Refining a minibinder against a VOC domain-containing protein

The surface covered by the binder was a largely nonpolar stretch of a VOC domain-containing protein from Chloroflexota. It took in the side chains of several beta strands, a loop bearing a tryptophan, and the tail at the end of the target chain. The binder was a helical miniprotein of 91 residues.

Target sequence: MVTNFAGIIIWTNNFPTLTSFYKKILYKIPYSEKTNFISFKKDSFRLGIGTHSKVHDSNQDPYRIMINLKVSNIYEEAQRFKEMGIIFIRTVEKEHWGGLICTFNDPDNNIIQLLQFPEI

Starting binder sequence: SLKKRLKELEKAAEKAAKILAKYKSDKIMKEFIEEFSKRFGMSYEELSKIFSHFLKMLRGAPPNNPYLGLIQGWFVQNVKKLFLKTEAEKQ

Predicted complex (target, then binder):
Amino acid sequence: MVTNFAGIIIWTNNFPTLTSFYKKILYKIPYSEKTNFISFKKDSFRLGIGTHSKVHDSNQDPYRIMINLKVSNIYEEAQRFKEMGIIFIRTVEKEHWGGLICTFNDPDNNIIQLLQFPEI
Amino acid sequence: SLKKRLKELEKAAEKAAKILAKYKSDKIMKEFIEEFSKRFGMSYEELSKIFSHFLKMLRGAPPNNPYLGLIQGWFVQNVKKLFLKTEAEKQ
């Protein structure tokens, strides 16, 4: 029986660039940091980034998997990311159901989306 | 215990979220608000705010909304937050 979502691993051939990026956008010290693998933790969920010999290129089909990150103030985070040089695919916009989102790429062309729920 | 009651509340909120997501009914919503108010001692007015926002989000969502699970999670968290506030105010 599957009991939990333990995490995901992003395998890369661009480890220094990708790890620097995720340290900056998550604004967190890695949970574990080794020569070819780092991880970030949130509760029981792990985001890993590692070098893998079978990964030779960036993401060629970037809409296959999207990474959703909840934020408390999407306008502040979007401004911080803009100052980091991040180019947005989609600037902050309101969804029909009331949430705010924006979208951009990581250095491997994986798609990241920020999500903020409406206030009550 | 508070931990047991919080677990019971969370289970009830998850069930209510699924039923409301399916039917999107004002009548069913009002029945749940009344149930939660009586069963968990929570303000009808505060519950109405949370439930009404949730129903509005559900009705505003396109068919096959990829955010449905996150919207349901948002609802459950706000109900839990209200419950904990209610219990703290009784002290």

The binder met this surface with its third and fourth helices. From helix 3, Ile50 and His53 lay against the target's Ile120, while Met57 reached the target's Trp97, Phe117 and Pro118. From helix 4, Tyr67 and Ile71 touched the target's Trp97, Tyr67 also hydrogen-bonded to the target's Gln113, and Leu70, Trp74 and Asn78 lined the tail.

All structures and binding outcomes described here were computed, and none was measured. Each variant was compared with its parent, the best design up to that point, and its replacements were carried forward only if it did better.

The replacement M57F put an aromatic ring in place of the helix 3 methionine that touched the target's Trp97, Phe117 and Pro118. Predicted binding was greatly reduced, and the starting design remained the parent. The variant could not be placed reliably on the target. Methionine can bend to follow an irregular gap, so a rigid ring may have been the wrong shape despite being nonpolar too.

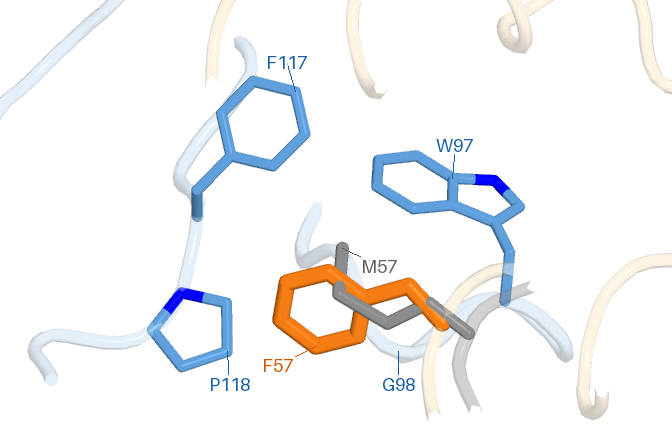
M57F is shown with the old side chain in gray, the new one in orange, and the target's Trp97, Gly98, Phe117 and Pro118 in blue. Dashes in these pictures mark polar contacts in a single prediction; the description keeps to bonds found in a majority of the models.

In helix 4, L70F replaced a leucine that rested on the target's Phe117. This was predicted to be helpful, and the variant became the parent. The binder's Phe70 kept that contact and also reached the target's strand residues Asn68 and Leu115. The broader side chain probably covered surface that leucine had left partly open.

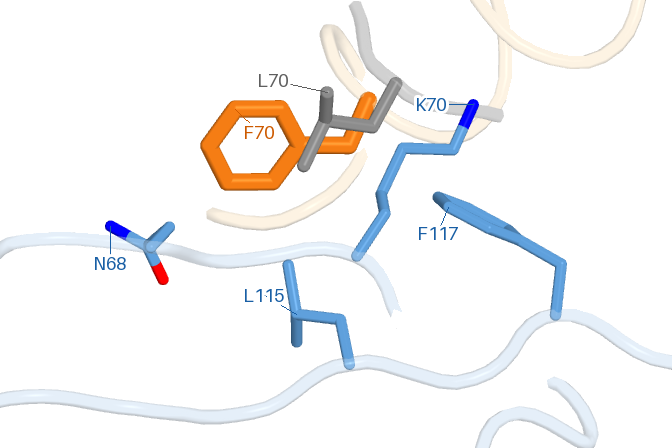
L70F is shown beside the target's Asn68, Lys70, Leu115 and Phe117.

Y67F and I71K were made together in helix 4. In the parent, Tyr67 touched the target's Trp97, Ile101, Gln113 and Leu115 and hydrogen-bonded to that glutamine, while the binder's Ile71 leaned on the same tryptophan. Predicted affinity decreased sharply, and the pair was dropped. No dependable binding arrangement emerged. Losing the tyrosine hydroxyl or bringing a charge into a nonpolar contact could each have been costly, and this variant could not separate the two.

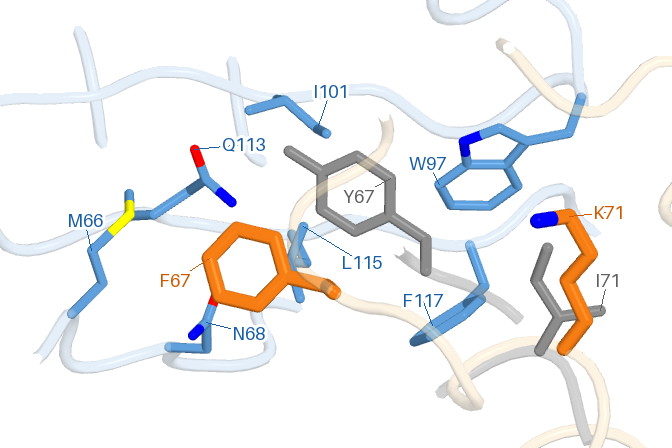
Y67F and I71K are laid onto the parent's pose, near target residues including Trp97, Ile101, Gln113 and Leu115.

The next variant combined M57R and G60S in helix 3. Met57 now lay against the target's Trp97 and Pro118, and the binder's Gly60 only grazed the target's His96 and Trp97. The combination was predicted to be very harmful and was not kept. Its position on the target was uncertain. Arginine is flexible like methionine, but its charged tip probably suited these rings poorly, although the serine may have contributed.

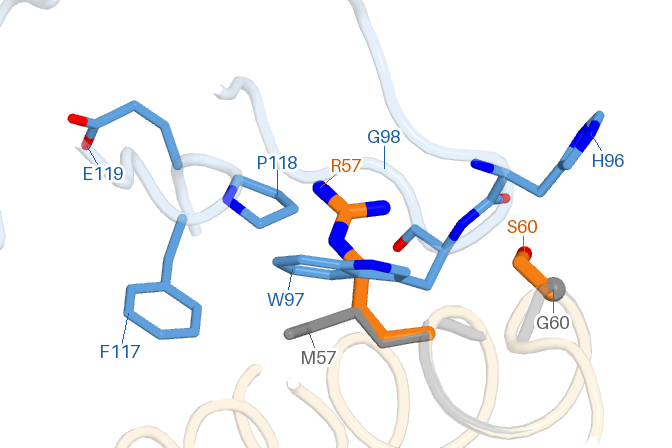
M57R and G60S are overlaid on the parent's pose, with target residues including His96, Trp97, Phe117 and Pro118.

Q72M changed a helix 4 glutamine that had no lasting contact with the target. Predicted binding was essentially unchanged, so the parent stayed. The methionine did not engage the target either, which likely explains why swapping a polar side chain for a nonpolar one mattered so little.

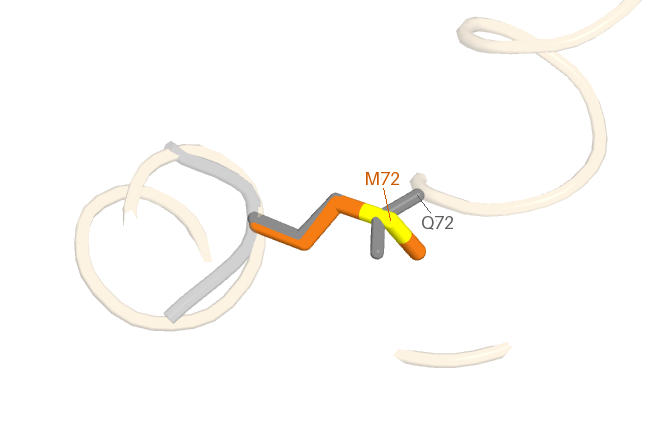
Q72M is shown, with no target residue near enough to draw.

Q72M was then paired with Q77E, at another helix 4 glutamine that made no persistent contact with the target. Predicted affinity increased, and both replacements passed into the new parent. Neither new side chain held a regular contact, so the interface offered no direct explanation. Because Q72M alone had been neutral, the gain pointed to the binder's Glu77, acting alone or with Met72. A charge can influence binding from a distance, which is one possible reason.

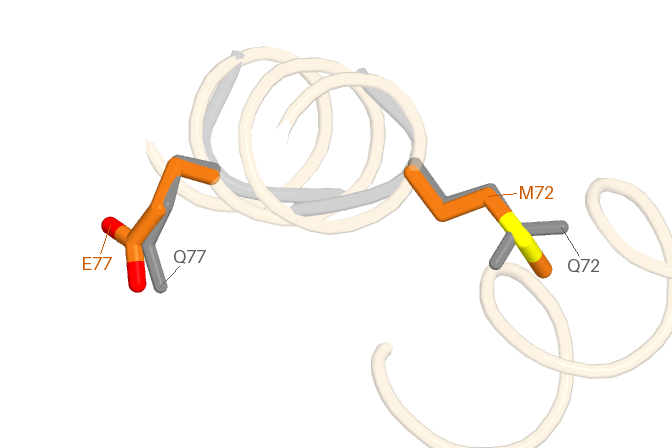
Q77E and Q72M are shown, with no target residue within drawing range.

In a binder loop, N65D replaced an asparagine that brushed the target's Trp97. Predicted binding was reduced, and the asparagine was retained. Aspartate touched the tryptophan just as lightly, and the binder's Tyr67 gained a contact with the target's Glu95. These contacts did not account for the loss, though a negative charge may have been unwelcome in the region of that glutamate.

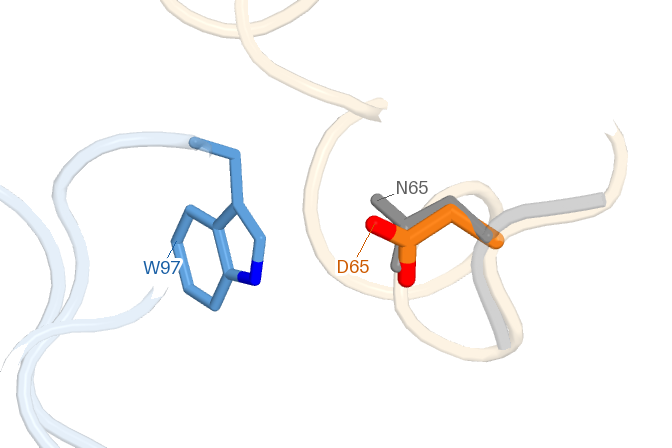
N65D is shown next to the target's Trp97.

Another variant joined G60S with F70L. The binder's Gly60 skimmed the target's His96 and Trp97, and its Phe70 covered the target's Asn68, Leu115 and Phe117. The pair was predicted to be harmful and was set aside. Serine kept the glycine's faint contacts, leucine no longer reached the target's Asn68, and the binder's Lys49 lost a contact with the target's Ile120. The result agreed with the earlier advantage of phenylalanine over leucine, but a cost from the serine could not be excluded.

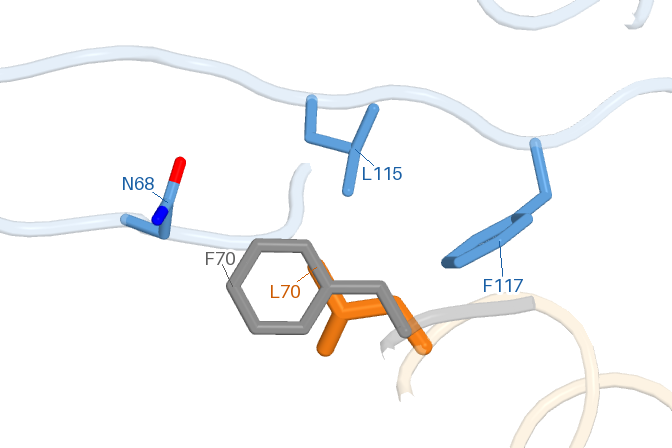
F70L is shown with the target's Asn68, Leu115 and Phe117.

I71W enlarged the helix 4 isoleucine that sat against the target's Trp97. A large decrease in predicted affinity followed, and the parent was kept. The variant had no well-defined placement from which to read contacts. Tryptophan was probably too bulky here. Lysine at this position had also been part of a poor variant, consistent with a need for a compact nonpolar side chain.

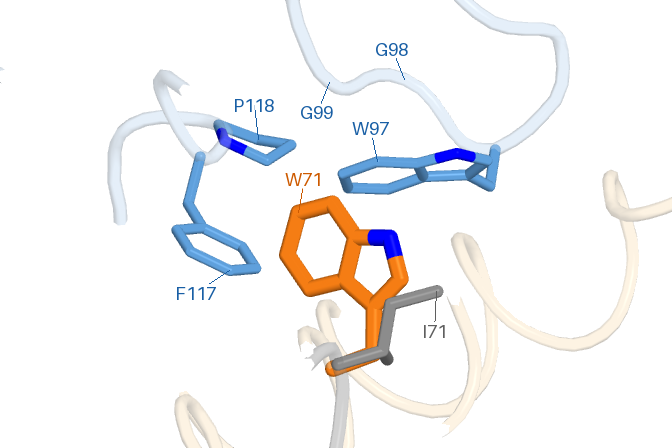
I71W is laid onto the parent's pose beside the target's Trp97, Gly98, Gly99, Phe117 and Pro118.

Y67K and F70H altered two aromatic residues of helix 4 at once. The tyrosine contacted the target's Trp97, Ile101, Leu115 and Gln113, its hydrogen-bond partner, while the phenylalanine contacted the target's Asn68, Leu115 and Phe117. Predicted binding was severely reduced, and neither replacement was adopted. The complex could not be modelled with any certainty. Both new side chains were more polar and may have covered the strands poorly, but their separate effects were unknown.

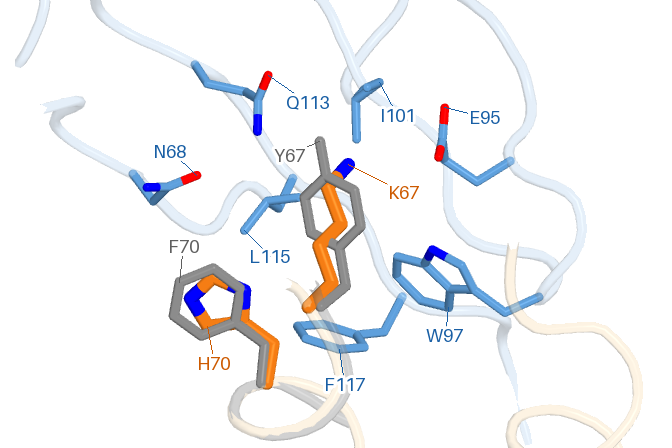
Y67K and F70H are superimposed on the parent's pose, among target residues including Asn68, Trp97, Gln113, Leu115 and Phe117.

M57F was tried again, now in the parent carrying Phe70, Met72 and Glu77, where Met57 touched the target's Trp97 and Pro118. It was again predicted to be very harmful and was rejected. This time the ring could be seen touching both of those residues. Elsewhere, the binder's Lys49 lost the target's Ile120, and the binder's His53 lost a hydrogen bond to the backbone of the target's Glu119. The ring may have fitted only by shifting helix 3, so keeping the same neighbours need not mean fitting equally well.

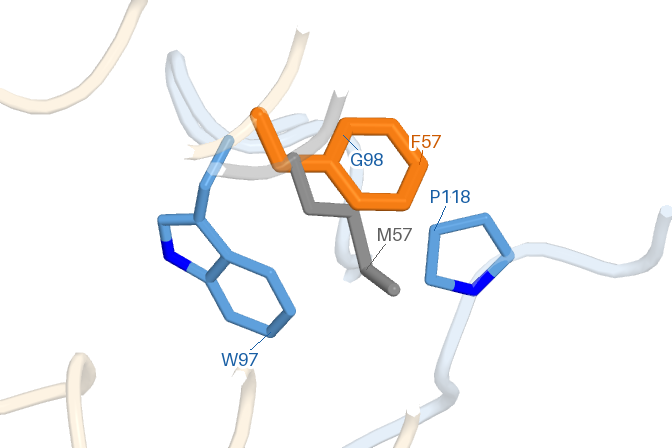
M57F is shown against the target's Trp97, Gly98 and Pro118.

M57Y placed tyrosine at the same binder position, where methionine met the target's Trp97 and Pro118. Predicted affinity decreased steeply, and methionine stayed. Tyrosine kept both neighbours, and the binder's Trp74 gained a hydrogen bond to the backbone of the target's Pro118, but the binder's Lys49 and His53 lost the same contacts as with phenylalanine. Taken together, the variants at position 57 suggested a space suited to a slender, flexible, uncharged side chain.

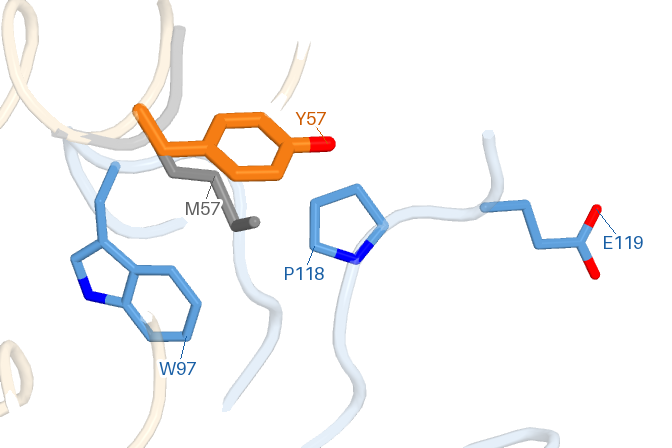
M57Y is shown with the target's Trp97, Pro118 and Glu119.

Y67N shortened the helix 4 tyrosine that lay across the target's Trp97, Ile101, Gln113 and Leu115 and hydrogen-bonded to the glutamine. The replacement was predicted to be strongly harmful and was discarded. No trustworthy bound structure was obtained. Asparagine can form hydrogen bonds, but it probably lacked the reach and the broad ring needed here. Unlike the paired replacements, this variant showed that changing position 67 alone was enough for a large predicted loss.

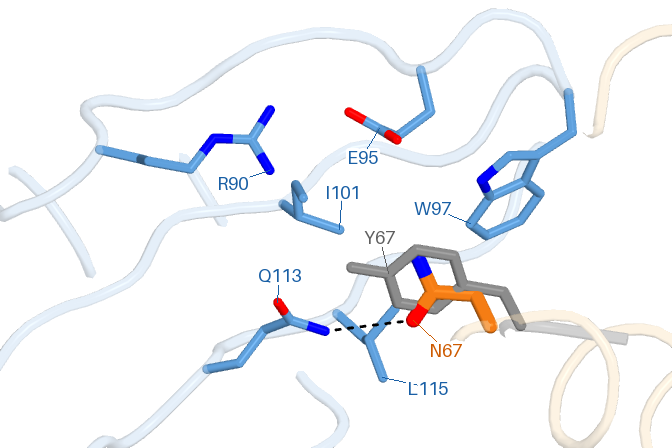
Y67N is laid onto the parent's pose, near target residues including Trp97, Ile101, Gln113 and Leu115.

In helix 3, K49F replaced a lysine that rested against the target's Ile120. Predicted binding was reduced, leaving the parent in place. Phenylalanine still touched that isoleucine, while the binder's His53 lost its hydrogen bond to the backbone of the target's Glu119. The ring found no new partner, and lysine may simply have suited the rim better, since its hydrocarbon stem can touch the target while its charge stays in water.

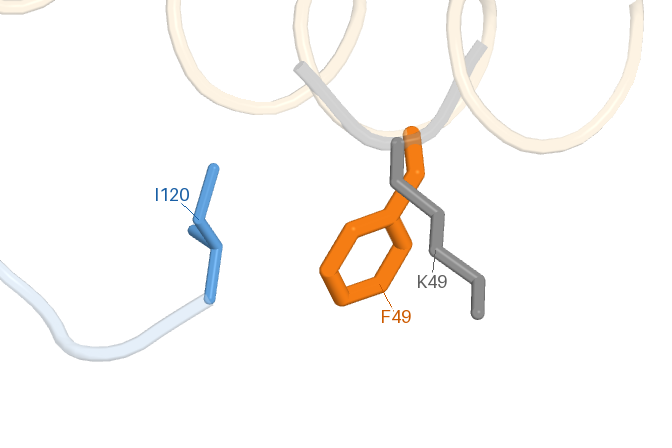
K49F is shown beside the target's Ile120.

A61V added bulk to a binder loop alanine in glancing contact with the target's Trp97. Predicted affinity decreased, and alanine was kept. Valine pressed more fully against the tryptophan, and the binder's Tyr67 picked up the target's Glu95. Added contact therefore did not explain the outcome. One possibility is that the branched side chain strained the loop.

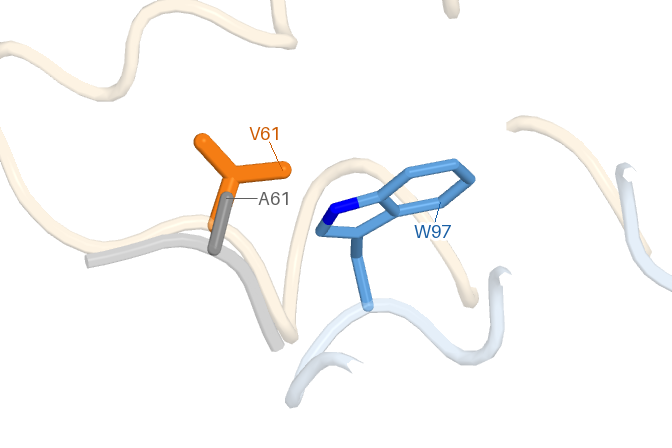
A61V is shown with the target's Trp97.

G60A and N65T were introduced together. The binder's Gly60 lightly touched the target's His96 and Trp97, and its Asn65 brushed the same tryptophan. The pair was predicted to be harmless, but it brought no clear gain and was not carried forward. Alanine kept the faint contacts, while threonine had no consistent partner. The binder's His53, Pro62 and Tyr67 gained contacts with the target's Pro118, His96 and Glu95, respectively, whereas the binder's Lys49 contact and His53 hydrogen bond disappeared. Gains and losses may have cancelled. The result also cautioned against blaming earlier declines on those two lost interactions alone.

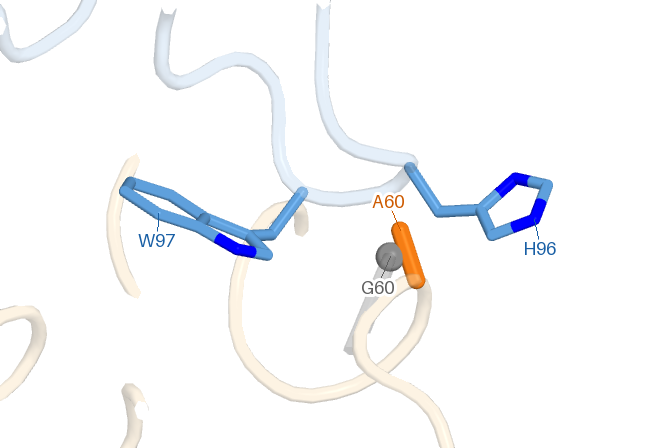
G60A is shown near the target's His96 and Trp97.

H53L replaced the helix 3 histidine that touched the target's Ile120 and hydrogen-bonded to the backbone of the target's Glu119. Predicted binding was improved, and the variant became the parent. Leucine gave up the hydrogen bond but lay against both Pro118 and Ile120 of the target. An exposed hydrogen bond competes with water and often contributes little, so a nonpolar fit against the tail was probably worth more.

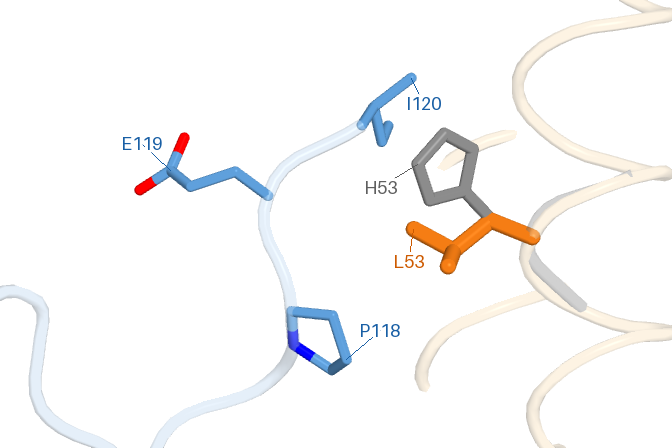
H53L is shown with the target's Pro118, Glu119 and Ile120.

This variant was the best design overall. It carried H53L, L70F, Q72M and Q77E, and its predicted binding was greatly improved over the starting design. Its interface was modelled with confidence and included a salt bridge between the binder's Glu77 and the target's Lys70. That pairing offered a plausible reason for the earlier gain, although it had not appeared consistently when the glutamate was introduced.

Final binder sequence: SLKKRLKELEKAAEKAAKILAKYKSDKIMKEFIEEFSKRFGMSYEELSKIFSLFLKMLRGAPPNNPYLGFIMGWFVENVKKLFLKTEAEKQ

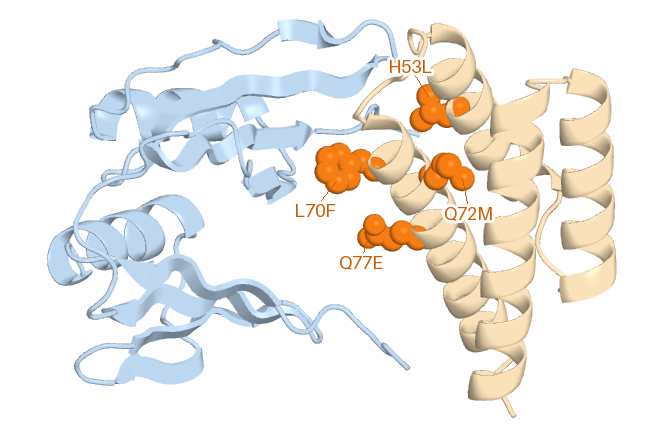
The whole final complex is shown with the target in pale blue, the binder in pale orange, and the side chains that differ from the start as orange spheres.

For this target, the predictions favored a binder that surrounded the target's Trp97 with closely fitted side chains: a flexible methionine at binder position 57, a compact isoleucine at 71, and a tyrosine at 67 that also hydrogen-bonded to the target's Gln113. They preferred phenylalanine to leucine at binder position 70, over the target's Asn68, Leu115 and Phe117, and leucine to histidine at 53, against the target's Pro118 and Ile120. At the rim they favored the binder's Lys49 and, with less certainty, its Glu77 opposite the target's Lys70. The binder's Trp74 and Asn78 also held the target's tail, but were never varied.

The predictions argued most strongly against aromatic rings at binder position 57, tryptophan at 71 and a short polar residue at 67. Positive charges at 57, 67 or 71 also fared very poorly, though each was tested only alongside another replacement. Phenylalanine at 49, valine at 61 and aspartate at 65 carried smaller predicted penalties. Extra nonpolar bulk was favored where it appeared to reach open target surface, and disfavored where it probably crowded the existing fit around the target's Trp97.